# Fitting a nanobody to a Sutterella secretion chaperone

The surface that the nanobody covered was mostly helical, a patch of nonpolar side chains bordered by charged ones. It belonged to a type III secretion system chaperone from Sutterella sp. All structures and binding outcomes here were predicted by computer, and none was measured.

The target sequence: MDFPTLVSDLGRRLGLSLNLEENGSCGVTFGDDEIGMELVDGRLFLISHLASSLGHETDCARLLNAAHMGLESGFANFGIDEAAGEFTLTRTLEGSMSQETFEKALVLFVRSVRYWKAWLTLPASEQSAQIEPFDLNFTMLRI

The starting nanobody: QVQLQESGGGLVQPGGSLRLSCAASGTSSVPLEMGWYRQAPGKERELVASILLTGVPEYAESVEGRFTISRDNVKNTLYLQMNSLKPEDTAMYYCRDLVTLSWGQGTQVTVSS

Predicted starting complex, target first:
Amino acid sequence: MDFPTLVSDLGRRLGLSLNLEENGSCGVTFGDDEIGMELVDGRLFLISHLASSLGHETDCARLLNAAHMGLESGFANFGIDEAAGEFTLTRTLEGSMSQETFEKALVLFVRSVRYWKAWLTLPASEQSAQIEPFDLNFTMLRI
Amino acid sequence: QVQLQESGGGLVQPGGSLRLSCAASGTSSVPLEMGWYRQAPGKERELVASILLTGVPEYAESVEGRFTISRDNVKNTLYLQMNSLKPEDTAMYYCRDLVTLSWGQGTQVTVSS
């Protein structure tokens, strides 16, 4: 299936009207996490804003380490939207896929967004209270 | 914030069957992925089965062929049909939203003669 169909089908299953409109974009919220979707040159970009990057210069090394081989970023890219002054997480999806594969990719992306928002915004003592490491969650999803 | 409530646990003999239910509420949308976990005495929680919004399931090897996970997206309810139950299936069973990582309270399943 192509991405416009995958997004429309996702919307129907969620009870929402989701549509990559004429500008090739839409958004959806899962809990408190807003996920943007943009179609550019046949590729679907998933994007979310994580937290303010101002005053977080010391966090950049940890985020770069997390992105190594995609292992702790959910195979997504960290970035800084300089105009917004925020860290972002983005993932590019390419080619055709099943609705199942699309939903698995979306689950992983939303979980990655939730994890890194918490890491960036919570006090260090609360960050260490994580129940499951990121890699264990990824491994369990592959069963 | 999603709230999860399990039901359907109980005492059953080996070879028997149970059906667990988990009602999800407190959210405007159905979860993208849900799962059942179990925790036997003295062991860690383990994933038993998971299911996507599309209804595609995945199972732990120990329960494949005996357990069936399903979901009703209209009722926002998750199910676990457990057949051919064995004493080693004795555990507290938990429903979980696999995106928000929220847990239910658990329902006890005891398989003994």

Numbering ran sequentially along each chain, without an antibody scheme. Every mutation was in the binder, and each mutant was built from and compared with the current lead, initially the starting nanobody.

## 1. E58K, R96Q and L101I

E58 in CDR2 and R96 in CDR3 formed salt bridges with the target's K104 and E132, respectively, while L101 in CDR3 grazed its R111. The mutant ranked lower and was dropped.

The binder shifted, K58 and I101 only brushed the target's N137 and R114, and Q96 found no steady partner. Losing both charge pairs may have hurt, though the binder's L52 and T100 also lost packing.

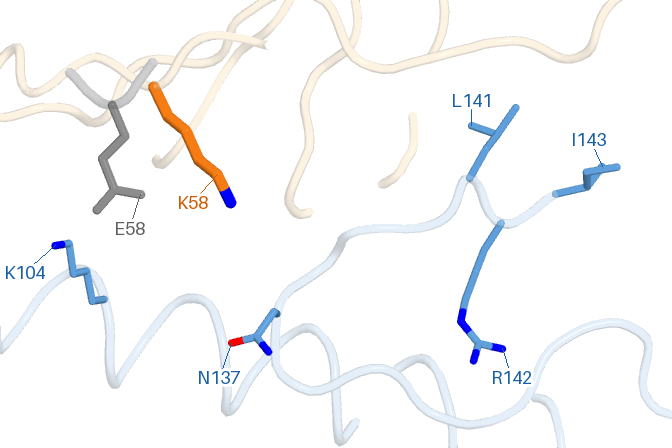
E58K near the target's K104, N137 and R142, with the old side chain gray, the new one orange and target residues blue. Dashes in these pictures mark polar contacts in a single prediction; a bond that most other predictions lack is treated as absent in the text.

## 2. V30R, L32S and V99T

In CDR1, V30 rested on the target's L14, and L32 on its F30, L106 and V107. V99 in CDR3 covered the target's V107 and V110. This combination ranked far lower.

No reliable binding pose emerged. Nonpolar contacts had all been handed to polar or charged side chains, which probably suited this greasy patch poorly.

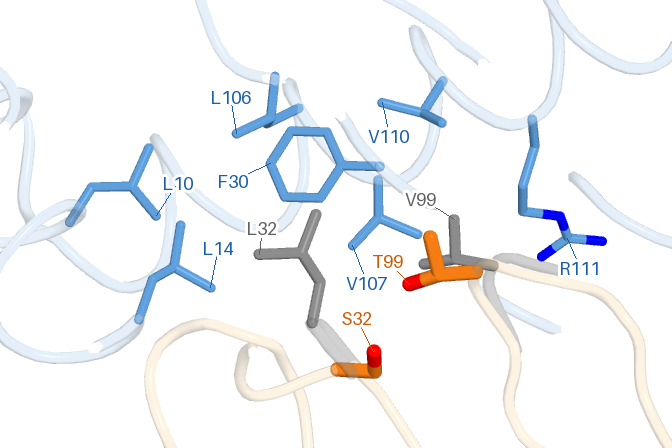
V99T and L32S laid onto the earlier pose, near the target's F30, L106, V107 and V110.

## 3. T54S, T100K and L101F

T54 in CDR2 packed against the target's R13, Q99 and E103, and its backbone hydrogen-bonded to E103. T100 in CDR3 had packing and a backbone bond with the target's R114, and L101 skimmed R111. The result ranked lower.

S54 added a hydrogen bond to E103 but packed only on R13, and F101 reached the target's R111 and E132. K100 lost the backbone bond and put a positive charge beside R114, one possible cause. The binder's V30 also left the target's L14.

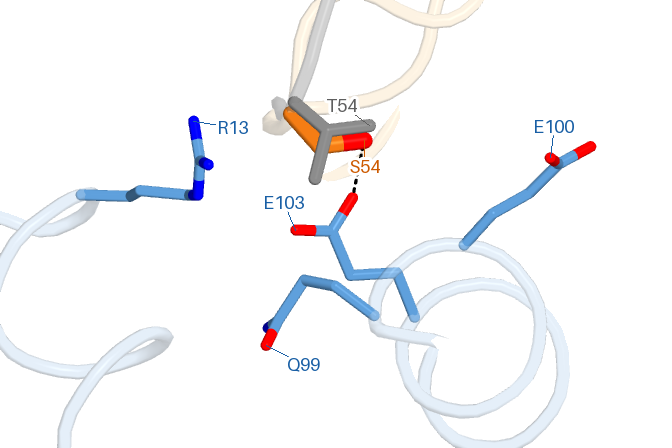
T54S beside the target's R13, Q99, E100 and E103.

## 4. V99Q, T100W and L101Q

These CDR3 mutations replaced V99 on the target's V107 and V110, T100 on its R114, and L101 at the edge of its R111. Again the mutant ranked below the current lead.

In a shifted pose, Q99 lay on the target's F30 and formed a backbone-to-backbone bond with G31. W100 hardly touched G31, and Q101 took over R114. The new contacts apparently did not repay the loss of V99's nonpolar packing and R96's salt bridge.

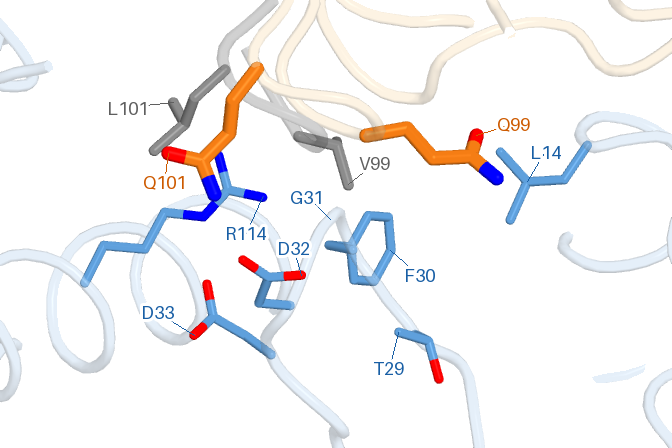
V99Q and L101Q near the target's F30, G31 and R114, with the old binder laid onto the new pose.

## 5. V30W, L52F and T100V

V30 touched the target's L14, L52 in CDR2 lay against its E100 and K104, and T100 held its R114. These mutations ranked far lower.

The prediction settled on no convincing pose. The aromatic rings may have crowded the interface, but no single mutation could be blamed.

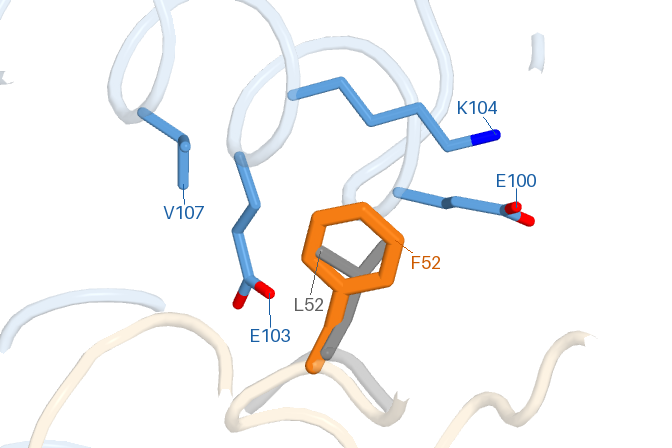
L52F beside the target's E100, E103, K104 and V107.

## 6. V30S, E58D and T100L

Here the mutations altered V30 on the target's L14, E58 in its salt bridge with K104, and T100 against R114. The mutant ranked higher and became the current lead.

S30 bonded backbone to backbone with the target's L14, on which the binder's S29 now packed. L100 kept its hold on R114, backbone bond included, and also reached the target's G31. D58 had no stable partner and R96 lost its salt bridge, so neither original charge pair seemed essential. Leucine's longer nonpolar reach plausibly helped, although the credit belonged to the mutations together.

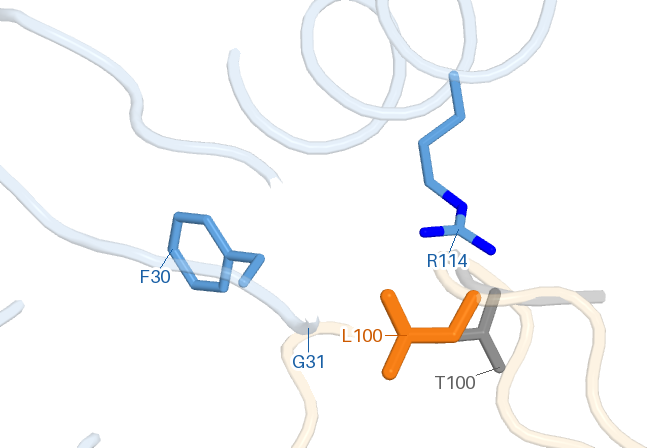
T100L with the target's F30, G31 and R114.

## 7. S28D

S28 in CDR1 made only glancing contact with the target's L14 and L16. The ranking was essentially unchanged, and the current lead stayed.

D28 grazed the same residues, and was probably too exposed for its charge to matter.

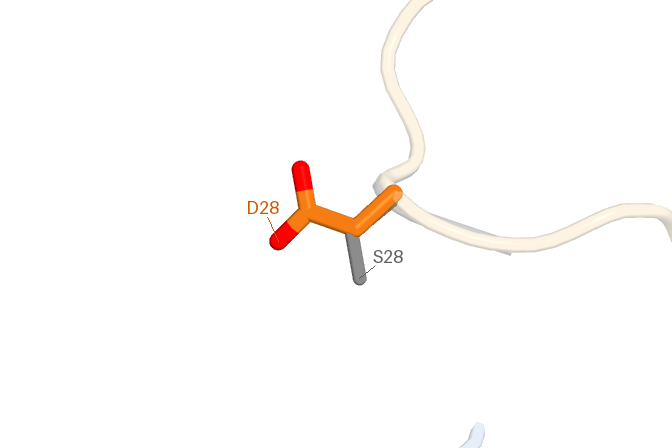
S28D, with no target residue close enough to be drawn.

## 8. S29T, L32I and L53G

S29 sat against the target's L14 and L16, and L32 against its F30, L106 and V107. L53 in CDR2 packed on the target's R13, L14 and E103, with a backbone bond to E103. This mutant fell far lower in rank.

I32 kept leucine's partners and added E103, but T29 retained only L16 and G53 only the backbone bond. The binder's T54 also stopped packing on E103. Uncovering the target's L14 and R13 was a likely cost.

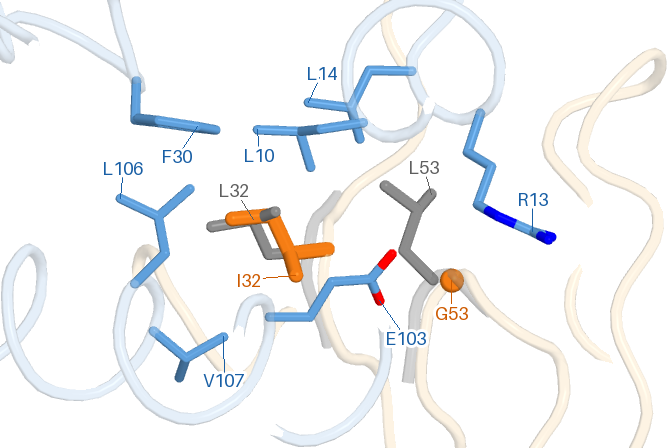
L32I and L53G among the target's R13, L14, F30, E103 and V107.

## 9. L32W, T54Y and L100D

L32 occupied the target's patch of F30, L106 and V107, T54 met its R13, Q99 and E103, and L100 spanned its G31 and R114. The mutant ranked far lower.

It had no dependable pose. The large rings may not have fitted, and aspartate, though opposite in charge to R114, offered little nonpolar surface.

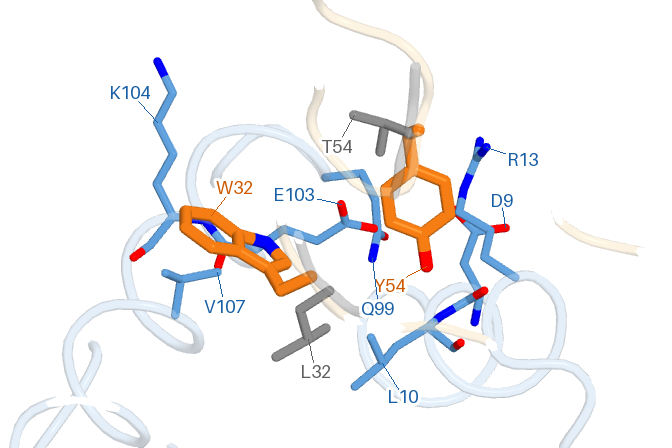
L32W and T54Y laid onto the earlier pose, near the target's L10, R13, E103 and V107.

## 10. S29Q

S29 in CDR1 packed against the target's L14 and L16. Glutamine ranked higher and was carried forward.

The pose shifted, and Q29 kept both contacts while hydrogen-bonding to the backbone of the target's T29. Its length probably let it lie along the leucines and still bring its amide to the strand.

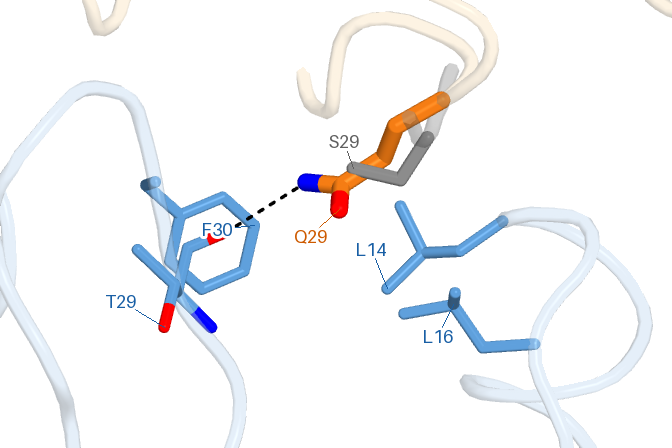
S29Q with the target's L14, L16, T29 and F30.

## 11. L52V

L52 lay against the target's E100 and K104, charged residues with nonpolar stems. With valine, the design ranked lower.

V52 touched K104 alone, apparently too short to cover both stems.

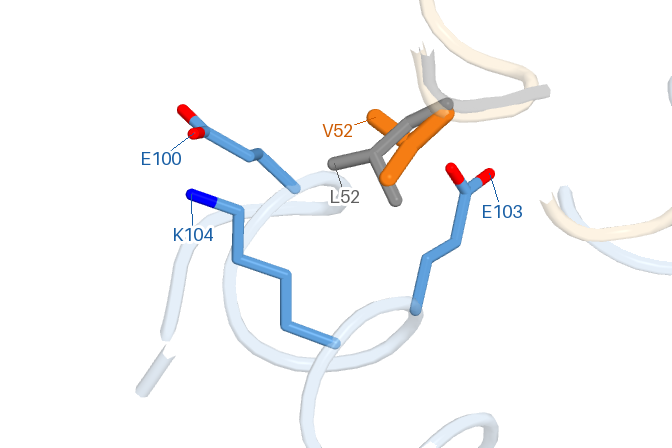
L52V beside the target's E100, E103 and K104.

## 12. L52S

The same leucine, still between the target's E100 and K104, became serine. This mutant ranked far below the current lead.

No trustworthy pose remained. Together with valine, this suggested that the position needed nonpolar bulk despite its charged neighbours.

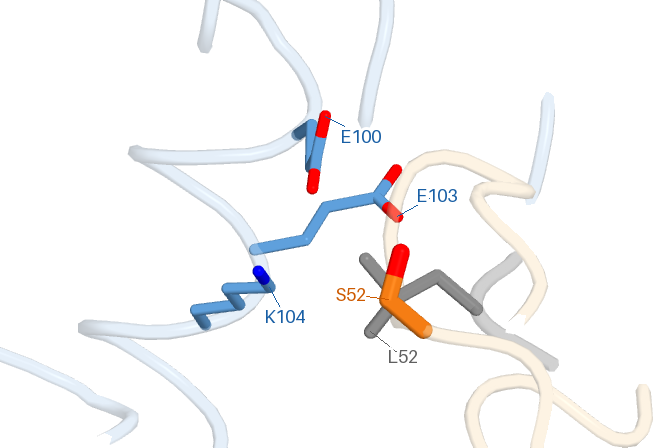
L52S laid onto the earlier pose, near the target's E100, E103 and K104.

## 13. L52F, L53V and V56H

Within CDR2, L52 touched the target's E100 and K104, L53 its R13, L14 and E103, and V56 its E100. The combination ranked lower.

F52 packed on E103 and K104, and H56 both packed on and hydrogen-bonded to E100. V53 kept R13 and L14 but lost E103, and neither it nor the binder's T54 retained a backbone bond to that glutamate. Losing this anchor probably outweighed the gains.

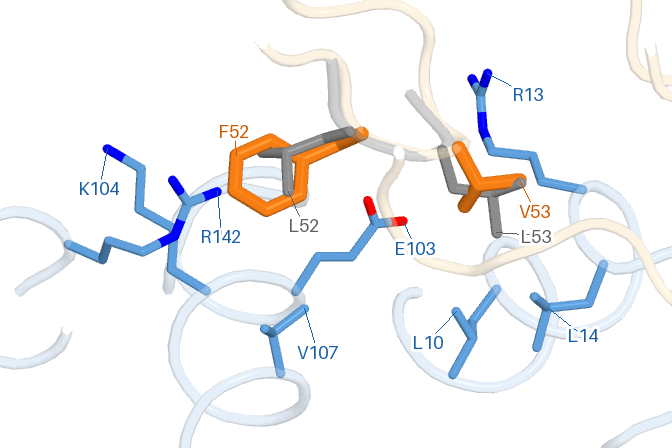
L53V and L52F near the target's R13, L14, E103 and K104.

## 14. S28N, L32V and L101I

S28 brushed the target's L14, L32 covered its F30, L106 and V107, and L101 now rested on its E132. A far lower ranking followed.

The binder could not be placed with confidence. Shortening L32 was a plausible cause, since every mutant altering it had fared much worse, but it was never changed alone.

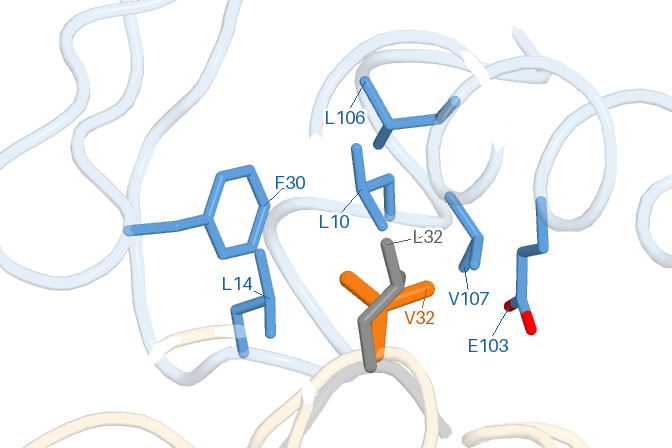
L32V among the target's L14, F30, L106 and V107.

## 15. T54S

T54 packed on the target's R13, Q99 and E103, with its backbone bonded to E103. Serine ranked higher and was kept.

S54 packed only on R13, but kept the backbone bond and added a side-chain hydrogen bond to E103. Removing the methyl group may have freed the hydroxyl to face the carboxylate. The third mutant's setback therefore probably came from its other mutations, although its background differed.

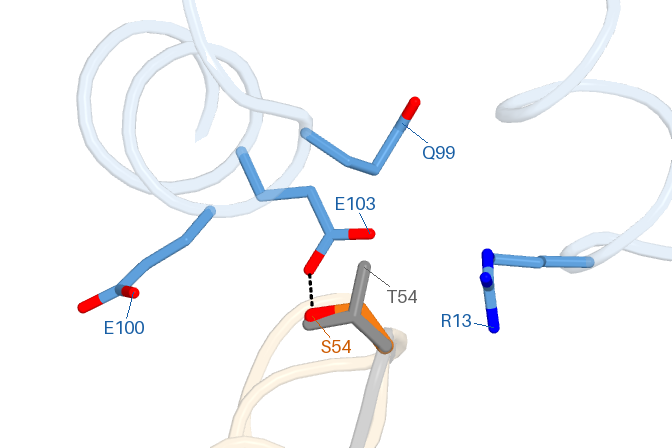
T54S with the target's R13, Q99, E100 and E103.

## What the target wanted from a binder

The best design carried S29Q, V30S, T54S, E58D and T100L. It ranked far higher than the start and had a confidently predicted interface.

Its sequence: QVQLQESGGGLVQPGGSLRLSCAASGTSQSPLEMGWYRQAPGKERELVASILLSGVPDYAESVEGRFTISRDNVKNTLYLQMNSLKPEDTAMYYCRDLVLLSWGQGTQVTVSS

The predictions favored nonpolar side chains of moderate size at the core: the binder's L32 on the target's F30, L106 and V107, V99 on its V107 and V110, and L53 on its R13 and L14. They also favored leucine at binder position 52, across the target's E100 and K104, where single mutations gave the clearest evidence. The binder's V56 added packing on E100, and its L100 covered the target's G31 and R114.

The favored polar contacts were precisely placed. Glutamine at binder position 29 reached the backbone of the target's T29, while the backbones of L53 and S54 and the serine hydroxyl held the target's E103. In the final model, the binder's D58 and R96 paired with the target's R142 and E132, and framework residue L47 rested on its F138. Salt bridges came and went, however, and looked secondary.

The predictions argued against shrinking the binder's L52. Less certainly, because those mutations came in groups, they disfavored replacing L32, L53 or V99, putting large rings or charges into the closely packed positions, and disturbing the backbone bonds to the target's E103.

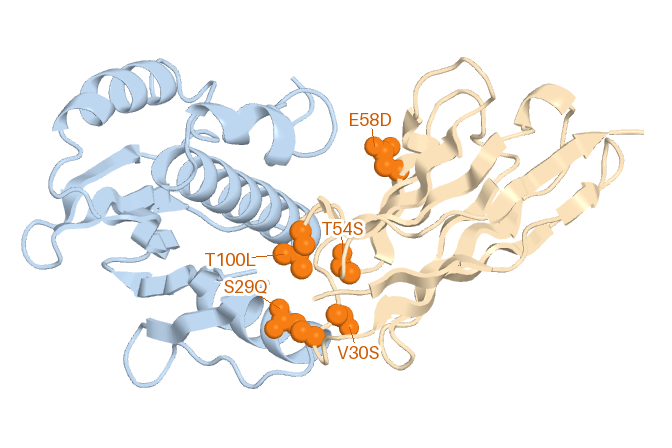
The final complex, with the target pale blue, the binder pale orange and side chains that differ from the start shown as orange spheres.